Designing a nanobody against a Zobellia DUF1579 protein

The target is a DUF1579 domain-containing protein from Zobellia, or possibly one domain of it. Its site spans several strands and neighbouring loops, mixing charged and hydrophobic side chains. All structures and binding outcomes here come from computation, not experiment.

Target sequence: MLLVFLCAFGASAQETNVDQAAGLKRYIGEWVSTVSPESNEVGAQPDIKMVNVPKMEGTALQVEVFQFRNNAYVSILVELINHDVTTNKIVALGQNEKGESFSGTGSFSDKDHWLMTDHDFNGKHTQTVSFQFFSDNEVYLEGKDNTGKILWKTRYVKK

Starting nanobody: QLQLQESGPGLVKPSETLSLTCTVSGGSVTSRGALWGWIRQPPGKGLEWIGDIDYERSTNYNPSLENRVTISVDTSKNQFSLKLSSVTAADTAVYYCARDDHLVPVFDPEEVRGQGTLVTVSS

Here is the predicted structure of the unmutated complex.
């Protein structure tokens, strides 16, 4: 009798109840690119910098990505990413340096894995972005098109 | 300036292996942040991404082809290569090698592409 109730509760808790807001808060901070976990060149400027500033007490993030060019960091991507409490999804609106705008929706499937699907404003799929946290201080990002081709990939460590 | 040139046989028999080489000049195959890729365009169809290899030798292949594709790098010759096994007439296409800058999060990254080489699969 008692055993039957325990089995019923376990399956429900694992499927859809990842804390999306807590997941997004792990993305807060200043992050710099590396080529691999062990190969950050001493004294060199990181190629990419990402600055994620909390808004709305951490349920939204202002994301800005910079590339080092010509002795300066140039803004190449701006994005607002937030937890939508009405859908329990992560939603995003952004623009890259070519002026290409996109919207995204997605979620954390567990505390360390987050997937976003992006579309342009004509409804065309632009990329699927996967996020993998190796720790609170290291995250790997990868953008792929609908054929599975990597469009870009960046490993970040927190400053 | 970075330049890419495809080379290899223009005619391959069915069931054999298509083998192409891309020679890189004006840059290095070991360049950090580079993806070295192969794409093809069958007659009358759009471009199809085949796969790529990065400077750390990590490969990523189109799932529809992955059982037949091998991409490799020869750093001593500054080249990278494509092998596509068990070819059929459906593999007839213009084949291009390409370099993409994979550090910039854009939908259509900057690409340097070779001139292309037609490979015909015919008995």
């Amino acid at each position: 009798m008692l055993l039957v109730f325990l089995c019923a509760f376990g399956a429900s808790a694992q499927e859809t109840n990842v804390d999306q807001a807590a997941g997004l808060k792990r993305y807060i901070g200043e992050w710099v690119s590396t080529v691999s976990p062990e190969s950050n060149e001493v004294g060199a400027q990181p190629d990419i910098k990402m600055v994620n500033v909390p808004k709305m007490e951490g349920t939204a993030l202002q994301v800005e990505v910079f590339q080092f060019r010509n002795n300066a960091y140039v803004s190449i991507l701006v994005e607002l990413i937030n937890h939508d409490v009405t859908t329990n999804k992560i939603v995003a609106l952004g623009q890259n340096e070519k002026g290409e705008s996109f919207s995204g929706t997605g979620s954390f499937s567990d505390k360390d894995h987050w997937l976003m699907t992006d579309h342009d404003f004509n409804g065309k799929h632009t990329q699927t972005v996967s996020f993998q946290f190796f720790s609170d201080n290291e995250v790997y990002l990868e953008g792929k098109d609908n054929t599975g081709k990597i469009l870009w990939k960046t490993r970040y460590v927190k400053k | 300036q970075l330049q890419l040139q495809e080379s290899g046989p223009g005619l391959v028999k069915p069931s054999e292996t298509l083998s192409l080489t891309c020679t890189v000049s004006g840059g290095s195959v070991t360049s950090r942040g580079a993806l070295w890729g192969w794409i093809r365009q069958p007659p009358g169809k759009g471009l199809e991404w085949i796969g790529d290899i990065d400077y750390e030798r990590s490969t990523n292949y189109n799932p529809s082809l992955e059982n037949r594709v091998t991409i490799s790098v020869d750093t001593s010759k500054n080249q990278f290569s494509l092998k596509l096994s068990s070819v059929t007439a459906a593999d007839t296409a213009v084949y291009y090698c390409a370099r993409d800058d994979h550090l910039v999060p854009v939908f259509d990254p900057e690409e340097v592409r070779g001139q292309g080489t037609l490979v015909t699969v015919s008995s």

Numbering runs sequentially along each chain, and every change is in the nanobody.

1. What does p.Asn60Phe/p.Pro105Tyr do, when CDR2's Asn60 hydrogen-bonds to the target's Gly148 backbone and touches Ile150, and CDR3's Pro105 rests on target Ile76 and Trp152? The design ranks far lower than the start. No reliable binding arrangement emerges; either ring may be too bulky.

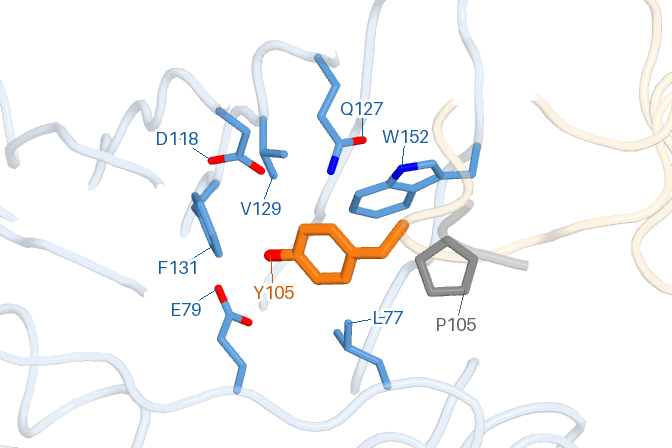
The p.Pro105Tyr change, old side chain gray and new orange, with target residues including Leu77 and Trp152 in blue. Here and below, any dashes link polar atoms that lie close in one sampled model; some don't hold up in repeat predictions, and the text doesn't count them.

2. How about p.Asp101Leu/p.Pro105Met, replacing that same proline and a CDR3 aspartate that grazes target Gln67 and Leu151? Predicted affinity decreases sharply. The nanobody cannot be placed with confidence, perhaps because proline's rigidity shapes the loop, though either change could be responsible.

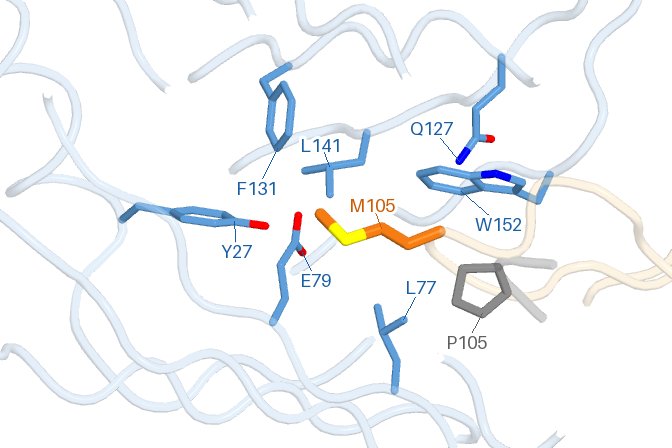
The p.Pro105Met change with target Leu77, Phe131 and Trp152.

3. CDR1's Arg32 forms a salt bridge with target Asp47, which CDR3's Leu103 also touches, so what follows from p.Arg32Leu/p.Leu103Ile? This is a much poorer predicted binder, with an uncertain placement. Losing the charge pair is a plausible cause, though it is not isolated.

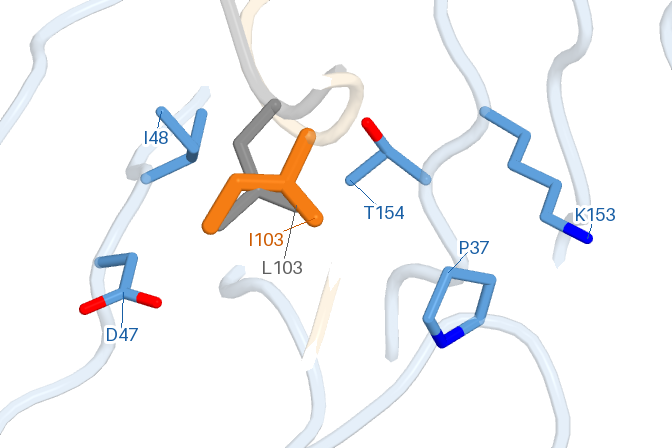
The p.Leu103Ile change with target Asp47 and Ile48.

4. What comes of p.Phe107Tyr, where the CDR3 ring lies against target Glu100, Phe102, Thr126 and Gln127? It ranks lower, so the start remains the working design. There are no dependable contacts to inspect, but the added hydroxyl may be costly to bury.

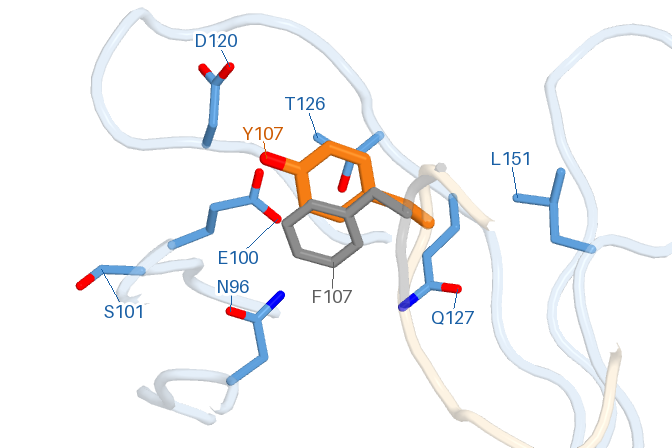
The p.Phe107Tyr change with target Glu100, Thr126 and Gln127.

5. How does p.His102Trp fare, given that this CDR3 histidine leans on target Lys153 and shares a backbone-to-backbone hydrogen bond with it? Predicted affinity increases, and this becomes the working design. Both contacts persist, and the broader ring probably covers more of the lysine's hydrocarbon stem.

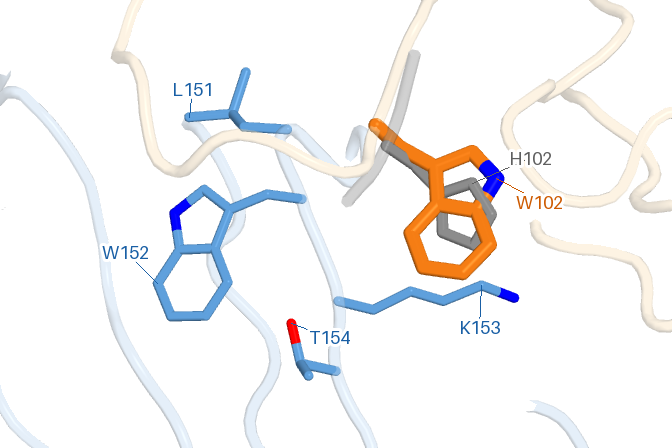
The p.His102Trp change with target Trp152 and Lys153.

6. CDR1's Leu35 touches target Ile150, while CDR2's Tyr55 skims target Val35 and Ser36; where does p.Leu35Phe/p.Tyr55His land? It ranks higher, and both changes carry forward. Phe35 reaches target Lys153 as well as Ile150, while His55 makes no lasting contact. The extra packing may explain the gain, though neither change is tested alone.

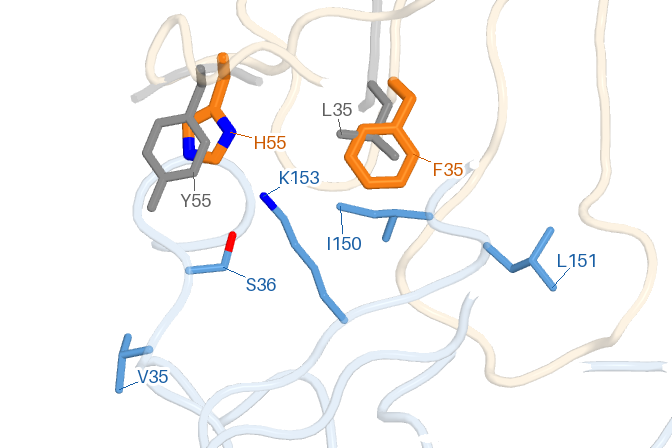
The p.Leu35Phe/p.Tyr55His changes with target Val35, Ser36, Ile150 and Lys153.

7. What about p.Phe35Ile/p.Pro109Met, exchanging that ring on target Ile150 and Lys153 along with the CDR3 proline on target Leu151? The result ranks far lower and yields no trustworthy complex. Reduced packing, a looser loop or both could be at fault.

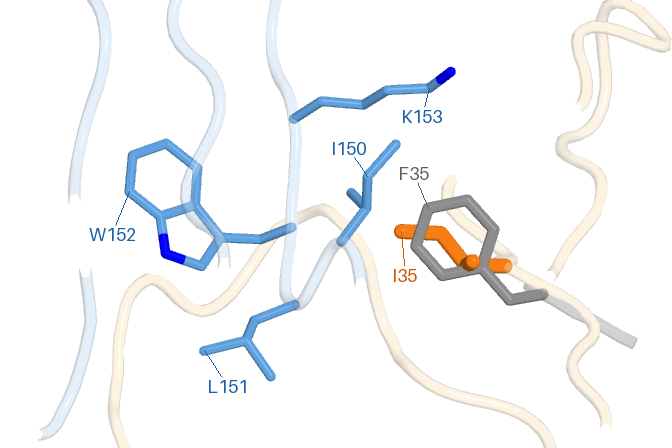
The p.Phe35Ile change with target Ile150 and Lys153.

8. With CDR3's Val106 sitting against target Lys98, what does the extra carbon of p.Val106Ile bring? Predicted affinity decreases. Ile106 only brushes target Lys98, Leu151 and Trp152. The nanobody's Leu103 picks up target Asp47, but its Arg32 stops packing against target Ser36, suggesting that the larger side chain shifts the fit.

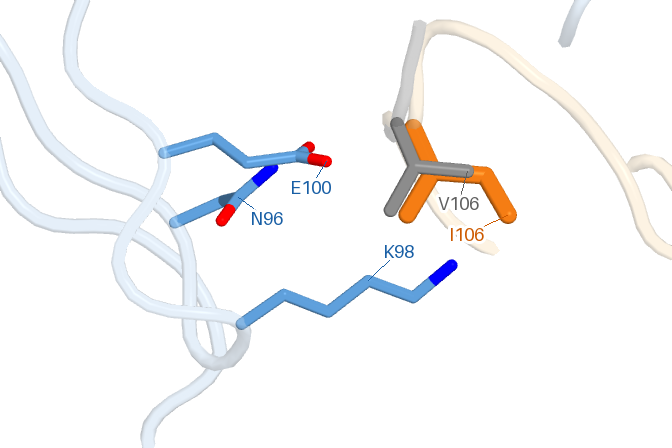
The p.Val106Ile change with target Asn96, Lys98 and Glu100.

9. What happens with p.Gly33Tyr/p.Trp102Tyr, when CDR1's Gly33 has no stable partner and Trp102 lies on target Lys153? This is a better predicted binder and the new working design. Tyr33 packs against target Asp47 and hydrogen-bonds to it, while Tyr102 has both packing and the backbone bond with Lys153. The nanobody's Leu103 also gains target Ile48, and its Asp108 a salt bridge with target Lys98. Filling unused space beside Asp47 probably helps, though both changes may contribute.

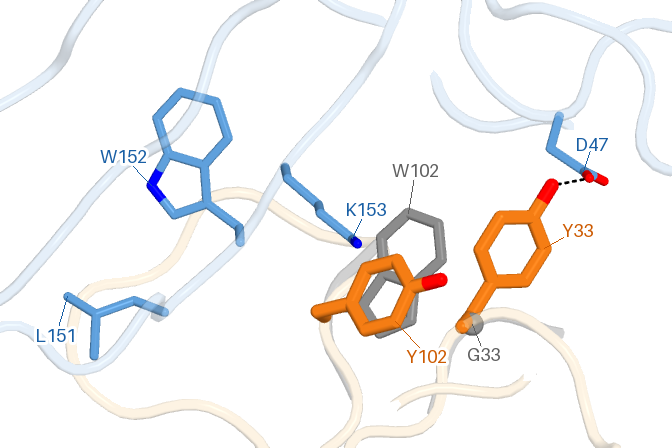
The p.Gly33Tyr/p.Trp102Tyr changes with target Asp47 and Lys153.

10. Asn60 still holds target Gly148 and Ile150, and Val106 meets target Lys98, so how does p.Asn60Tyr/p.Val106Phe compare? It ranks far below the working design, with no convincing placement. As in steps 1 and 8, these positions may lack room for larger side chains.

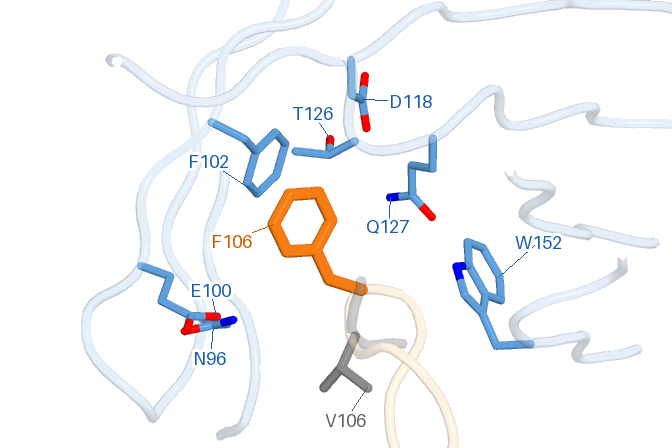
The p.Val106Phe change with target Asn96, Phe102 and Trp152.

11. What should we expect of p.Phe35Tyr/p.Asp52Glu, where Phe35 covers target Ile150 and Lys153 and CDR2's Asp52 just reaches target Lys149? Predicted affinity decreases greatly. The complex is too uncertain to show why, but a buried hydroxyl or a longer acid could upset a close fit.

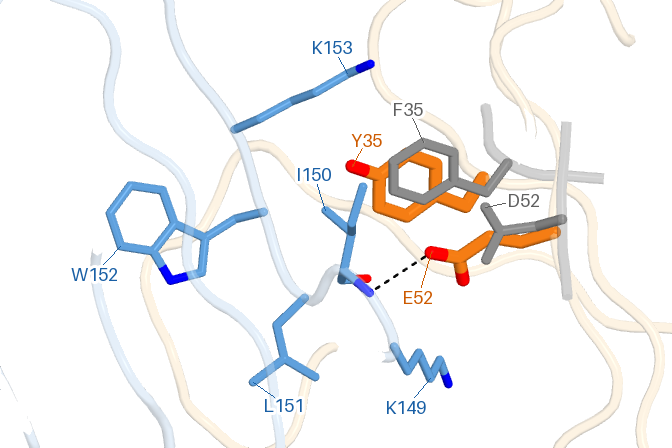
The p.Phe35Tyr/p.Asp52Glu changes with target Lys149, Ile150 and Lys153.

12. Tyr102 pairs with target Lys153, and Phe107 has its earlier packing plus a backbone hydrogen bond to target Glu100; what does p.Tyr102Arg/p.Phe107Thr produce? It gives a much poorer predicted binder. Arg102 lies along target residues 149 to 152, bonding to Ile150's backbone but approaching positively charged Lys149. Thr107 keeps only target Thr126 and Gln127, and neighbouring CDR3 contacts rearrange. Repulsion and lost aromatic packing are both likely costs.

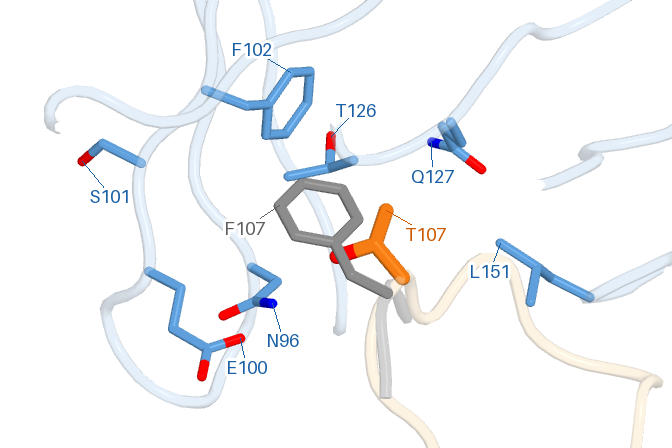
The p.Phe107Thr change with target Phe102, Thr126 and Gln127.

13. CDR3's Val104 lightly touches target Gln67, Arg69, Ile76, Glu97 and Trp152, so what is the effect of p.Val104Tyr? The design ranks far lower. Tyr104 packs against target Val65, Leu77 and Trp152, but the nanobody loses Tyr102's backbone bond to Lys153, Val106's contact with Lys98 and Trp49's with Thr147. The ring seems to make room by displacing other parts of the interface.

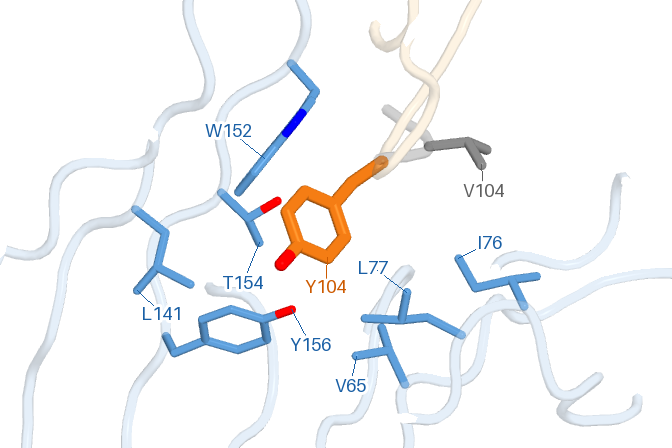
The p.Val104Tyr change with target Val65, Leu77 and Trp152.

14. And p.Arg32Asp/p.Val104Glu, which replaces that valine and the arginine bonded to target Ser36 and Asp47? Predicted affinity decreases steeply. Glu104 forms a salt bridge with target Arg69 but sits near Glu97; Asp32 keeps a hydrogen bond to target Ser36 but loses Asp47 and approaches Glu38. Contacts with target Lys98 and Lys153 also suffer. Like charges and lost bonds probably outweigh the new pairing.

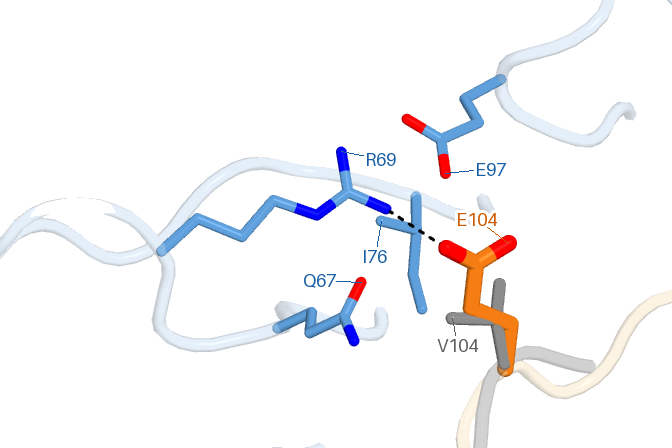
The p.Val104Glu change with target Arg69 and Glu97.

15. What does p.Tyr33Phe do to a ring that both touches and hydrogen-bonds to target Asp47? It makes a poorer predicted binder. Phe33 keeps the packing without the bond, which suggests that the hydroxyl itself contributes.

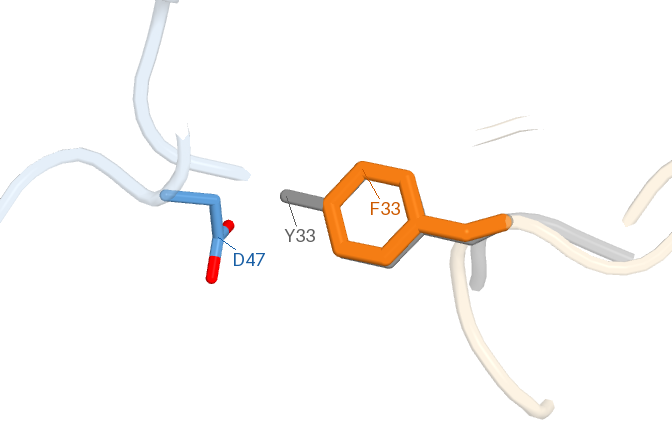
The p.Tyr33Phe change with target Asp47.

16. CDR3's Asp108 holds target Lys98 by a salt bridge and a backbone hydrogen bond, and Pro109 rests on target Leu151; how does p.Asp108Tyr/p.Pro109Gly rank? Far lower. Tyr108 retains the backbone bond and touches target Glu100, but the salt bridge goes, and Gly109 has no consistent contact. Despite some new packing elsewhere, the nanobody's Val106 loses target Lys98 and its Glu111 loses target Lys149. Lost charge pairs and a floppier loop are plausible reasons.

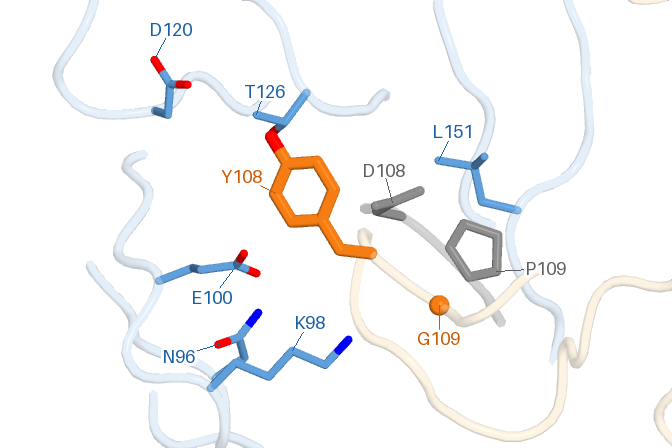
The p.Asp108Tyr/p.Pro109Gly changes with target Lys98, Glu100 and Leu151.

The best design overall comes from step 9. It carries p.Gly33Tyr/p.Leu35Phe/p.Tyr55His/p.His102Tyr, ranks far higher than the start and has a confidently predicted interface.

Final nanobody: QLQLQESGPGLVKPSETLSLTCTVSGGSVTSRYAFWGWIRQPPGKGLEWIGDIDHERSTNYNPSLENRVTISVDTSKNQFSLKLSSVTAADTAVYYCARDDYLVPVFDPEEVRGQGTLVTVSS

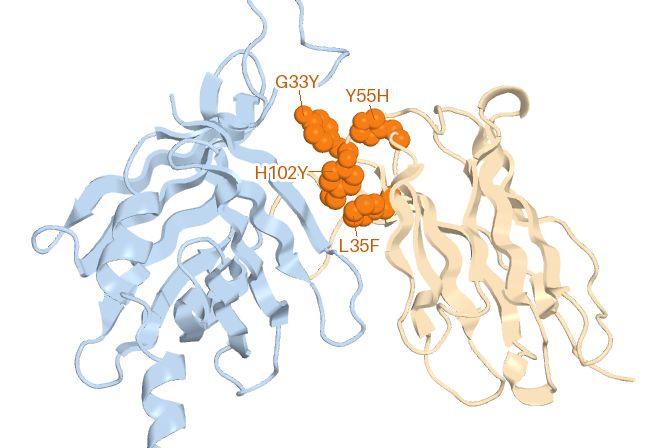
The final complex, target pale blue and nanobody pale orange, with side chains that differ from the start as orange spheres.

So what does this target want? The predictions favor acids facing its lysines: nanobody Asp54 for Lys153, Asp100 and Glu111 for Lys149, and Asp108 for Lys98. Opposite target Asp47 they favor Arg32's charge and Tyr33's hydroxyl. They also favor aromatic packing, with Phe35 and Tyr102 on target Lys153, Phe107 on the patch around target Phe102, and framework Trp49, never varied, on the target's 147 to 149 loop.

Between these anchors, the predictions favor keeping the nanobody's compact Asn60, Val104 and Val106 and its prolines at 105 and 109, although the evidence for the asparagine and prolines comes only from paired changes. They argue against extra bulk at those compact positions, against like charges close together, and against new contacts that cost the backbone bond to target Lys153.